# Mutational analysis of a nanobody designed against Sm D3

The starting design was a 121-residue nanobody (VHH) modelled with its CDR3 lying along a strand of small nuclear ribonucleoprotein Sm D3 from Extremaceae. All structures and binding effects described here were computed, and none was measured experimentally.

Target sequence (possibly a single domain of the protein): MTSTIGIPIKLLNEATGHLVTVEIDSGQTYRGKLIEAEDNMNCQLENINVTQRDGRVTHLDRVYIRGSHVRLFIVPDMLK

Starting design: QVQLVESGGGLVQAGGSLRLSCAASGFTGSILYTYWYRQAPGKEREWVAAINMNGGGTRYADSVKGRFTISRDNAKNTVYLQMNSLKPEDTAVYYCNVVTPPDSDTYFIYWGQGTQVTVSA

Folding the sequences together gives this model.
Amino acid sequence: MTSTIGIPIKLLNEATGHLVTVEIDSGQTYRGKLIEAEDNMNCQLENINVTQRDGRVTHLDRVYIRGSHVRLFIVPDMLK
Amino acid sequence: QVQLVESGGGLVQAGGSLRLSCAASGFTGSILYTYWYRQAPGKEREWVAAINMNGGGTRYADSVKGRFTISRDNAKNTVYLQMNSLKPEDTAVYYCNVVTPPDSDTYFIYWGQGTQVTVSA
């Protein structure tokens, strides 16, 4: 039986080490390797392409994203 | 585009009730699960309740069983959290969360902005 963490947190924790996409409330999207996800939904990514609302792309080596600002996580289907 | 908007939060006395709503718009496909989470200041975000949008099954955290009821209205594309017998420890920002089926080897996990619930002694 899984822990008391709900299914979305479980999916995010299982995605550690994989490429994920995170959209925040500003409309920016962060695509990079998930290093760590906390139970409060904060996460740390590395090797990130940040896409602005207008489509411009910049690169960051590392970012910490607070879960309260996250609108969308896109995670791979680890069961395939 | 896809939006999740929570509403129904507010200030209520202990023992009171509130009903939260999560209105979903912009979804082109099915929704697999809808969840309520909450986060008190300085605390970890905590799962509260879940509903399977396809089978009608519900689940609750032990801390809210018997007091909270999650439900849905498919005509309004809205999920509710009926909160009864509220306690000060229920004070938190409540977040709606939606998981869709894999579209192309990926899951989409959407979060709303949250609605504040404050329960006074």
């Amino acid at each position: 039986m899984t822990s008391t963490i709900g299914i979305p947190i479980k999916l995010l924790n299982e995605a550690t080490g994989h490429l994920v996409t995170v959209e925040i409330d500003s409309g920016q999207t962060y695509r990079g390797k998930l290093i760590e996800a906390e139970d409060n939904m904060n996460c740390q990514l590395e090797n990130i392409n940040v896409t602005q609302r207008d489509g411009r792309v910049t690169h960051l080596d590392r970012v910490y994203i607070r879960g309260s600002h996250v609108r969308l996580f896109i995670v791979p289907d680890m069961l395939k | 585009q896809v939006q999740l908007v929570e509403s129904g939060g507010g200030l209520v006395q202990a023992g009171g009730s509130l009903r939260l709503s999560c209105a979903a718009s912009g979804f082109t496909g099915s929704i697999l699960y809808t969840y309520w989470y909450r986060q008190a200041p300085g605390k970890e975000r905590e799962w509260v309740a879940a509903i399977n949008m396809n089978g009608g099954g519900t689940r609750y955290a032990d801390s809210v069983k018997g007091r909270f009821t999650i439900s849905r209205d498919n005509a309004k594309n809205t999920v509710y959290l009926q909160m009864n017998s509220l306690k000060p420890e229920d004070t938190a920002v409540y977040y709606c969360n939606v998981v869709t089926p894999p579209d192309s080897d990926t899951y989409f996990i959407y979060w709303g902005q949250g609605t504040q619930v404050t329960v006074s002694a």

Residues are numbered sequentially along each chain, not by an antibody scheme. Binder Asp105, Tyr107, Ile109 and Trp111 formed backbone hydrogen bonds with target Asp77, Val75, Phe73 and Arg71, respectively, in the alternating pattern of paired antiparallel strands. The intervening binder residues, Thr106, Phe108 and Tyr110, covered target Ile74 and Leu72. Binder Tyr35, Tyr37, Asn97 and Ile109 gathered around Pro8 in a target helix. In the framework, binder Arg45 rested on target Asn40, and binder Glu44 lay near the like-charged target Asp39.

Each trial mutated the binder and was compared with the baseline, the best design up to that point.

## Trial 1. Thr106Ile

With Thr106Ile, the binder was predicted to hold the target less firmly. Thr106 in CDR3 had rested against target Ile74, and the variant could not be placed with confidence. Isoleucine retains threonine's branched shape and might be expected to suit a nonpolar neighbour, so the contacts did not explain the loss. The starting design remained the baseline.

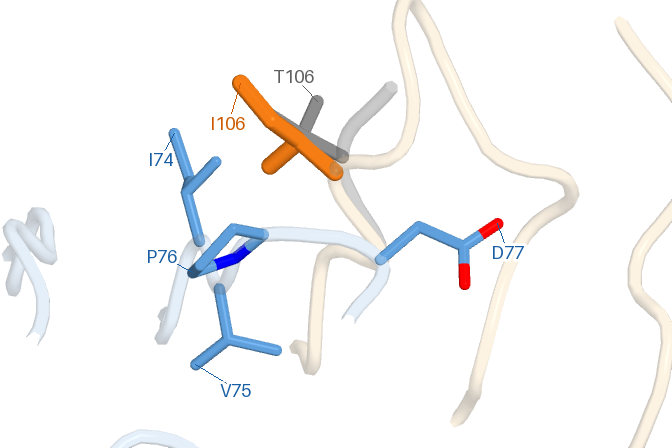
Thr106Ile laid onto the baseline pose, with the old side chain in gray, the new one in orange and target Ile74, Val75, Pro76 and Asp77 in blue. The close-ups each come from a single predicted structure, whose polar contacts are dashed; some don't hold up in repeat predictions, and the text doesn't count them.

## Trial 2. Ile109Trp

The predicted effect of Ile109Trp on affinity was detrimental. Ile109 in CDR3 had contacted target Pro8, Leu11 and Phe73, bridging helix and strand, while its backbone paired with Phe73. No reliable binding mode emerged for the variant, possibly because an indole ring was too large for this hydrophobic site. Ile109 was retained.

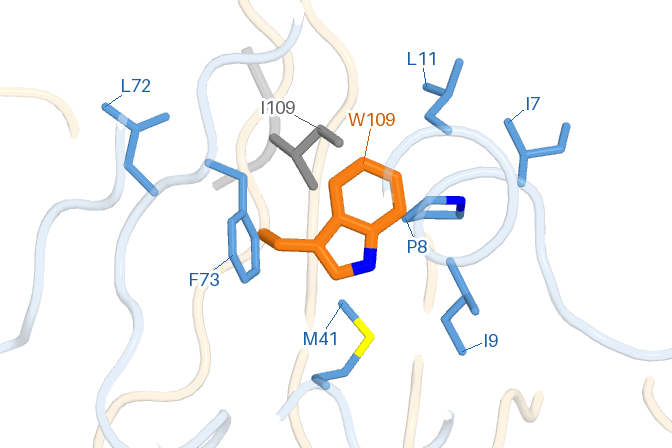
Ile109Trp laid onto the baseline pose, near target Pro8, Leu11, Met41 and Phe73.

## Trial 3. Asp105Tyr

The model indicated that Asp105Tyr weakened the interface. Besides its backbone bond to target Asp77, Asp105 in CDR3 had formed a salt bridge with target Lys80. Tyrosine carries no negative charge, so loss of that pairing was a likely cause, although the variant's placement was uncertain. The mutation was not carried forward.

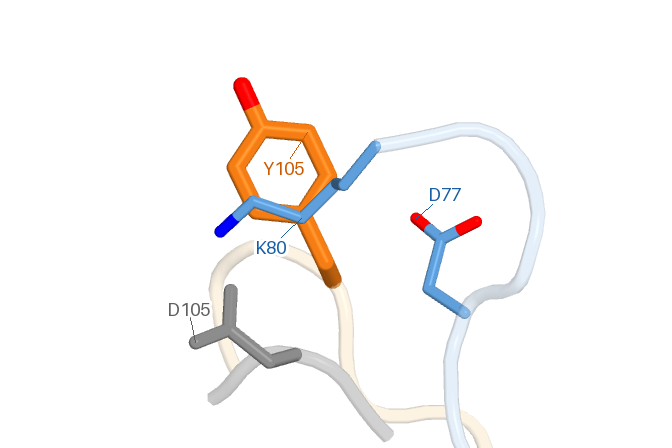
Asp105Tyr laid onto the baseline pose, with target Asp77 and Lys80.

## Trial 4. Tyr35Gln

As a variant of the baseline, Tyr35Gln was predicted to be a weaker binder. Tyr35 in CDR1 had lain against target Pro8, and no dependable contacts could be assigned to the glutamine. Aromatic rings often pack well on proline, and a flexible polar amide probably offered a poorer surface. The baseline was unchanged.

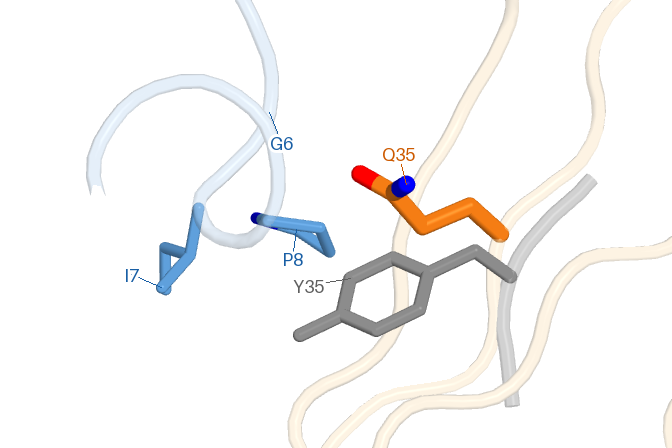
Tyr35Gln beside target Gly6, Ile7 and Pro8.

## Trial 5. Tyr107Met

Swapping in Tyr107Met gave a weaker binder in the model. Tyr107 in CDR3 had spanned target Leu11 and Asp77 while pairing with the backbone of target Val75. The variant's binding mode was unresolved. Methionine is hydrophobic but lacks the rigid ring and polar tip that may have suited this mixed surface, and Tyr107 was kept.

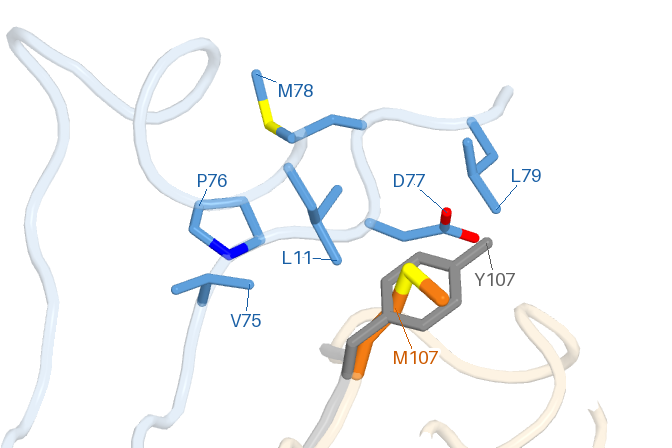
Tyr107Met with target Leu11, Val75, Pro76 and Asp77.

## Trial 6. Tyr35Leu+Tyr110Val

With Tyr35Leu+Tyr110Val, the binder was expected to grip the target less firmly. Binder Tyr35 had contacted target Pro8, and Tyr110 in CDR3 had covered target Leu72. Both rings gave way to smaller aliphatic groups, and the resulting complex was uncertain. Reduced packing was a plausible cause, but the loss could not be assigned to either mutation. Neither was retained.

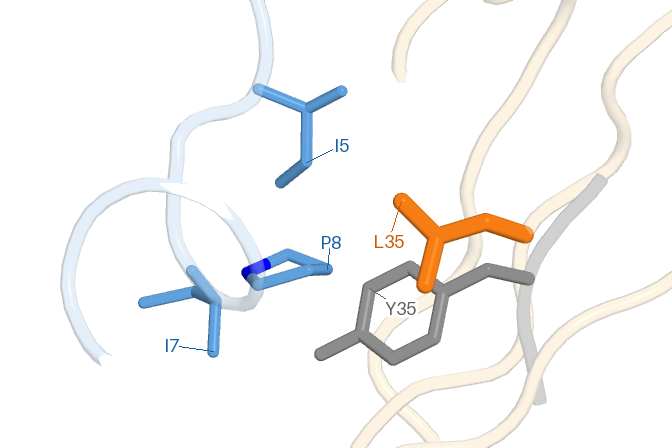
Tyr35Leu near target Ile5, Ile7 and Pro8.

## Trial 7. Ile109Leu

The computed effect of Ile109Leu on affinity was unfavourable. Leucine matches isoleucine in size and hydrophobicity but branches one carbon farther from the backbone. The variant had no trustworthy placement, which suggested that the site formed by target Pro8, Leu11 and Phe73 was sensitive to shape, or that isoleucine's preference for strands mattered. The baseline stood.

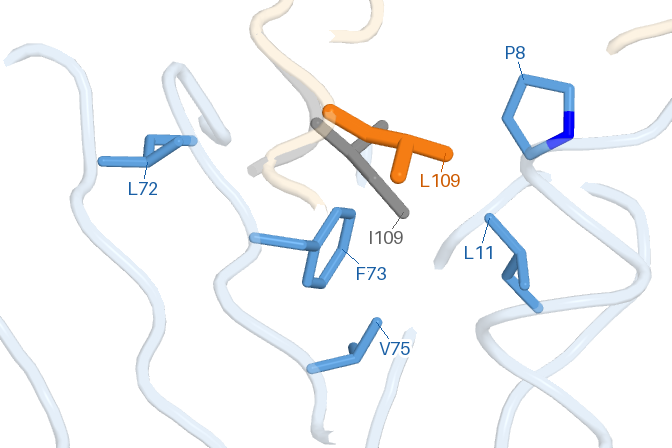
Ile109Leu laid onto the baseline pose, with target Pro8, Leu11 and Phe73.

## Trial 8. Pro102Thr+Asp105Glu

According to the model, Pro102Thr+Asp105Glu weakened the interface. Pro102 in CDR3 had only grazed target Asp77, whereas binder Asp105 had paired with that residue's backbone and with the charge of target Lys80. The new contacts could not be established. Glutamate preserved the charge, but its extra length, the removal of a loop-stiffening proline, or both may have disturbed the geometry. The pair was discarded.

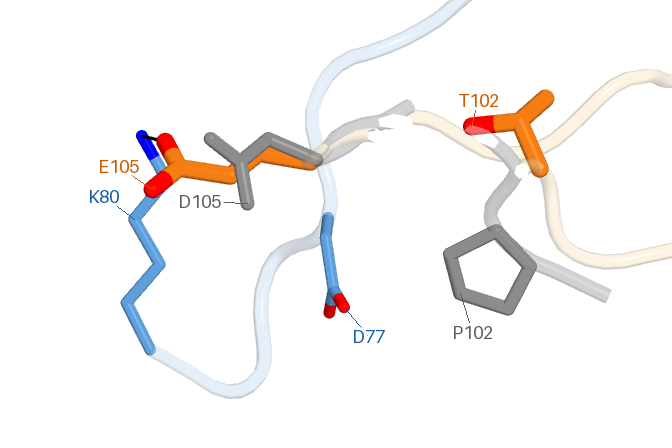
Pro102Thr+Asp105Glu with target Asp77 and Lys80.

## Trial 9. Pro102Phe

Relative to the baseline, Pro102Phe was computed to be a weaker binder. The proline's marginal contact with target Asp77 offered little explanation, and the variant could not be positioned reliably. Proline restricts the backbone, so it may have helped to shape CDR3, a reading also compatible with trial 8. The starting design was still the baseline.

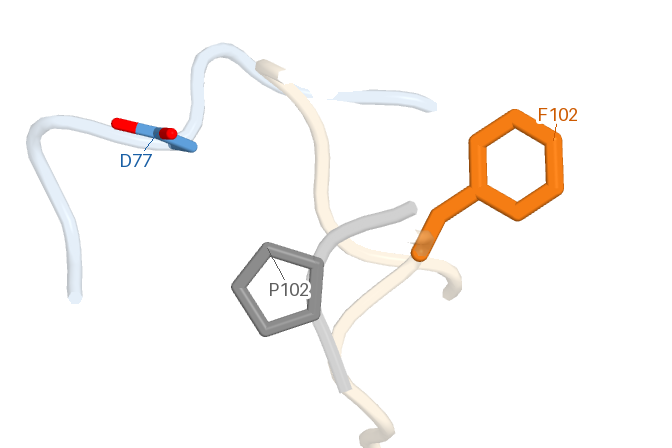
Pro102Phe beside target Asp77.

## Trial 10. Thr106Phe

Swapping in Thr106Phe produced a binder predicted to be stronger. Threonine had reached only target Ile74, whereas phenylalanine extended across Ile74, Val75 and Pro76. Elsewhere, binder Glu44 no longer lay close to target Asp39, which may have eased a repulsion. Because isoleucine had fared worse at this position, hydrophobicity alone seemed insufficient, and side-chain shape probably mattered. The Thr106Phe variant became the baseline.

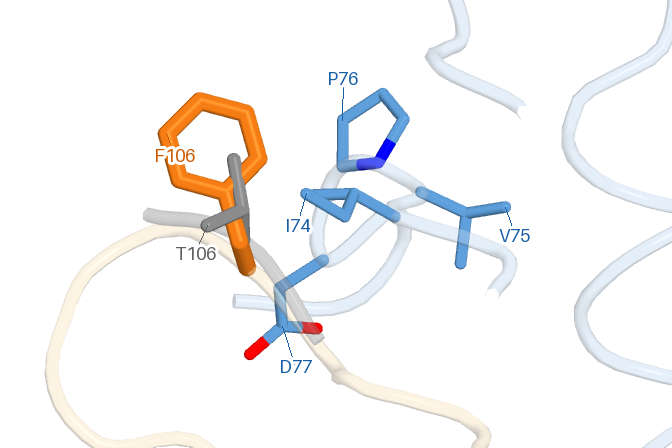
Thr106Phe with target Ile74, Val75, Pro76 and Asp77.

## Trial 11. Arg59Asn+Asn97Trp

With Arg59Asn+Asn97Trp, the modelled binder held the target less firmly. In the baseline, Arg59 in CDR2 lay against target Ile5, and Asn97 in CDR3 now only brushed target Pro8. The variant yielded no well-defined complex. Shortening residue 59 may have removed packing, or tryptophan may have crowded the target helix, but the two effects were not separated. Neither mutation was kept.

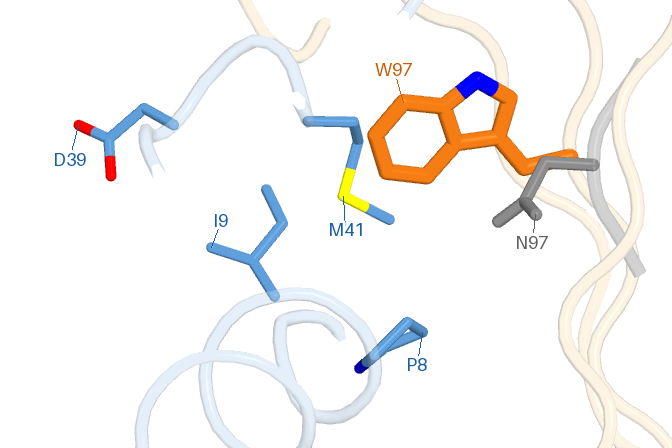
Asn97Trp near target Pro8, Ile9, Asp39 and Met41.

## Trial 12. Pro101Lys

The predicted effect of Pro101Lys on affinity was strongly beneficial. Pro101 in CDR3 had made no consistent contact with the target. The lysine lay against target Asp77 and formed a salt bridge with it, while a contact between binder Glu44 and target Asn40 disappeared. The large gain probably arose from giving a positive partner to an acidic loop residue already held through its backbone. Pro101Lys joined Thr106Phe in the baseline.

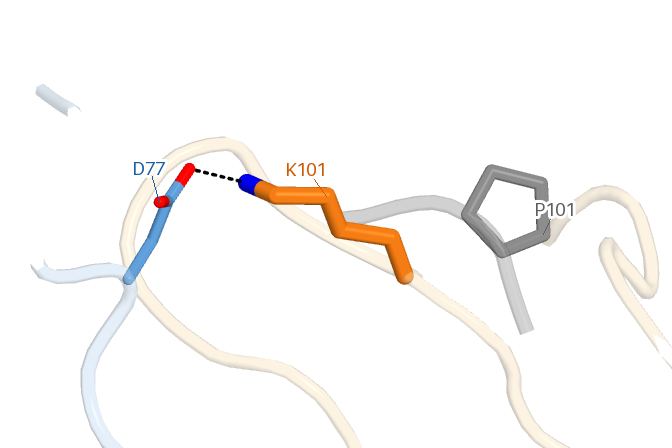
Pro101Lys beside target Asp77.

## Trial 13. Arg59Lys+Ile109Glu

The model indicated that Arg59Lys+Ile109Glu greatly weakened the interface. Binder Arg59 had no persistent target contact in this baseline, whereas Ile109 still sat among target Pro8, Leu11 and Phe73. No credible placement was found for the variant. A carboxylate in that nonpolar site seemed a likelier cause than the conservative change at position 59, although neither mutation was tested alone. Both were dropped.

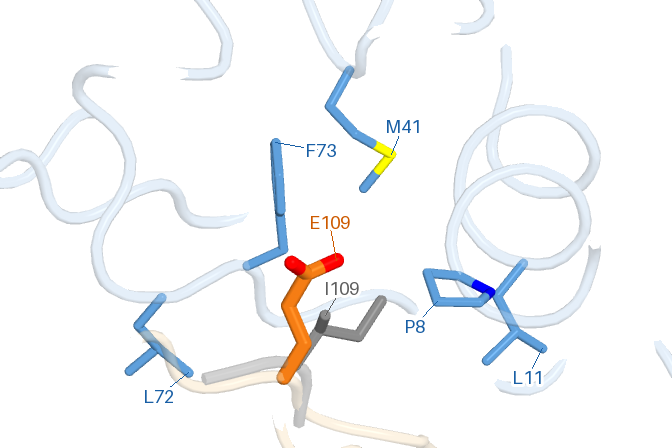
Ile109Glu laid onto the baseline pose, with target Pro8, Leu11, Met41 and Phe73.

## Trial 14. Phe106Leu

As a variant of the baseline, Phe106Leu was predicted to bind about equally well. Leucine kept the contact with target Ile74 but not those with Val75 and Pro76, and binder Arg45 lost a hydrogen bond to the backbone of target Ser68. The wider reach of phenylalanine therefore appeared dispensable, at least with Lys101 present. Leucine and phenylalanine both lack the β-branching of threonine and isoleucine, which may be the more relevant distinction. Phe106 stayed in the baseline.

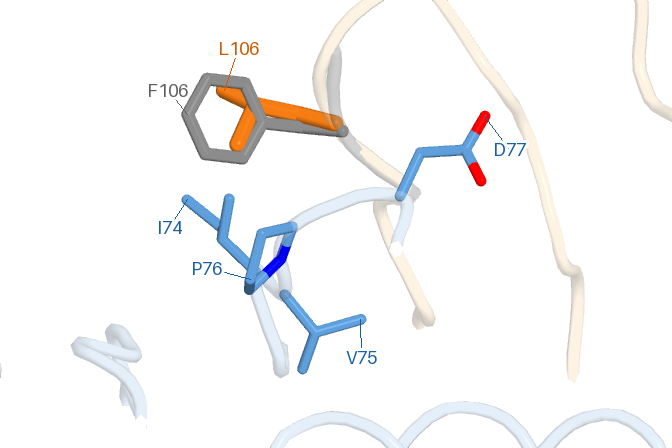
Phe106Leu with target Ile74, Val75, Pro76 and Asp77.

## Trial 15. Ser104Glu+Tyr110Lys

Introducing Ser104Glu+Tyr110Lys gave a stronger binder in the model. Both CDR3 positions kept their partners, with Glu104 against target Lys80 and Lys110 against target Leu72, while binder Ile109 lost its contact with target Leu11. Glutamate may have been attracted to Lys80, although no salt bridge between them was seen, and lysine's aliphatic stem could have replaced the ring's packing. The contacts did not reveal which mutation was responsible. Both were carried into the baseline.

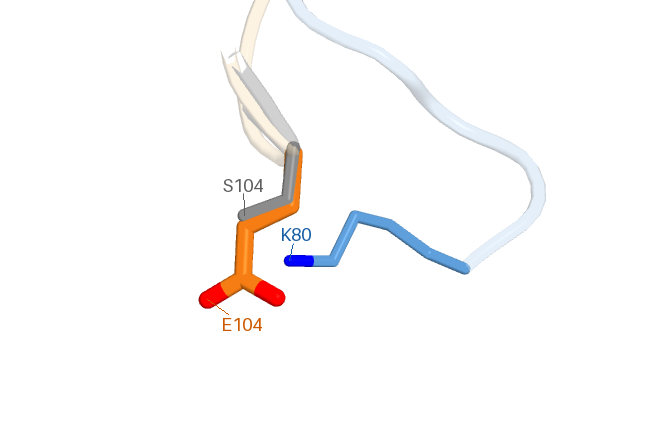
Ser104Glu beside target Lys80.

## Trial 16. Ile109Gln

With Ile109Gln, the binder was predicted to hold the target far less firmly. Ile109 had continued to contact target Pro8 and Phe73 and to pair with the Phe73 backbone, whereas the variant's position could not be determined. Glutamine is neutral, so the result suggested that this site tolerated a polar side chain poorly even without a charge. The mutation was not retained.

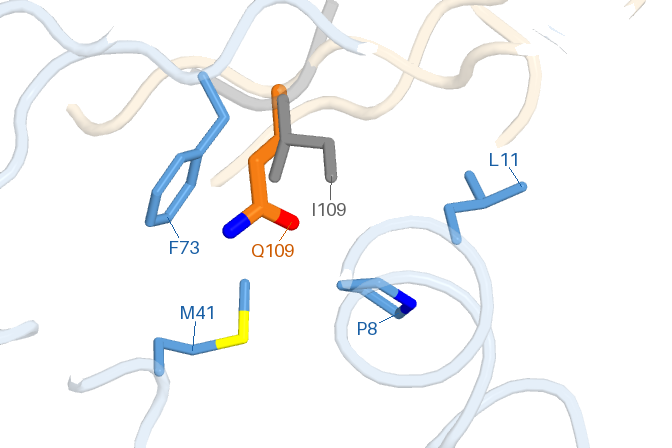
Ile109Gln laid onto the baseline pose, with target Pro8, Leu11, Met41 and Phe73.

## Final design

The best design carried Pro101Lys+Ser104Glu+Thr106Phe+Tyr110Lys and was predicted to bind far better than the starting design.

Final sequence: QVQLVESGGGLVQAGGSLRLSCAASGFTGSILYTYWYRQAPGKEREWVAAINMNGGGTRYADSVKGRFTISRDNAKNTVYLQMNSLKPEDTAVYYCNVVTKPDEDFYFIKWGQGTQVTVSA

Its interface was modelled with confidence and preserved the original backbone pairing. Binder Phe106 lay on target Ile74 and Pro76, and binder Trp111 contacted target Met41, Val70 and Phe73. Along the target's N-terminal helical region, binder Tyr33 met Thr4 and Ile7, and binder Trp47 met Ile5. Binder Tyr35 rested on target Thr4 and Pro8 and formed a hydrogen bond to the Thr4 backbone.

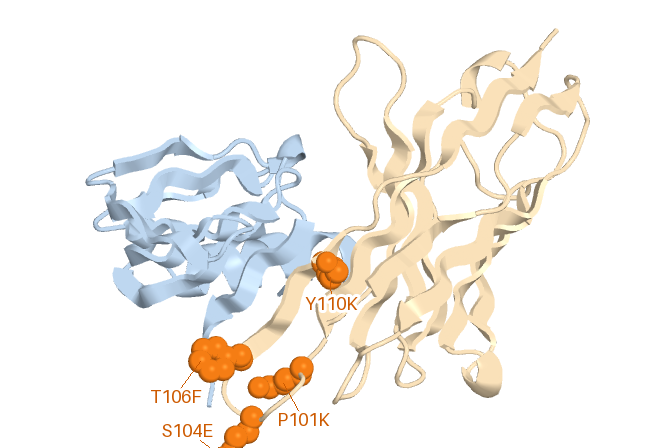
The whole final complex, with the target in pale blue, the binder in pale orange and side chains that differ from the start as orange spheres.

## What the target wants from a binder

The predictions favoured an extended binder segment, residues 105 to 111, paired with the target backbone from Asp77 to Arg71. On one face, they favoured isoleucine at 109 and tyrosine at 107, with binder Tyr35 also covering target Pro8. On the other, position 106 suited a hydrophobic side chain without β-branching, either phenylalanine or leucine. Binder Phe108 and Trp111 provided further packing but were never varied.

At the target loop, the predictions favoured complementary charges: lysine at binder position 101 for target Asp77, and aspartate at 105 for target Lys80. Binder Glu104 and Lys110 were supported only as a pair.

The main changes to avoid were replacements of Ile109, especially polar or charged ones, although even leucine lowered predicted binding. Isoleucine at 106 was also disfavoured, as was every tested variant that replaced binder Tyr35, Pro102, Asp105 or Tyr107.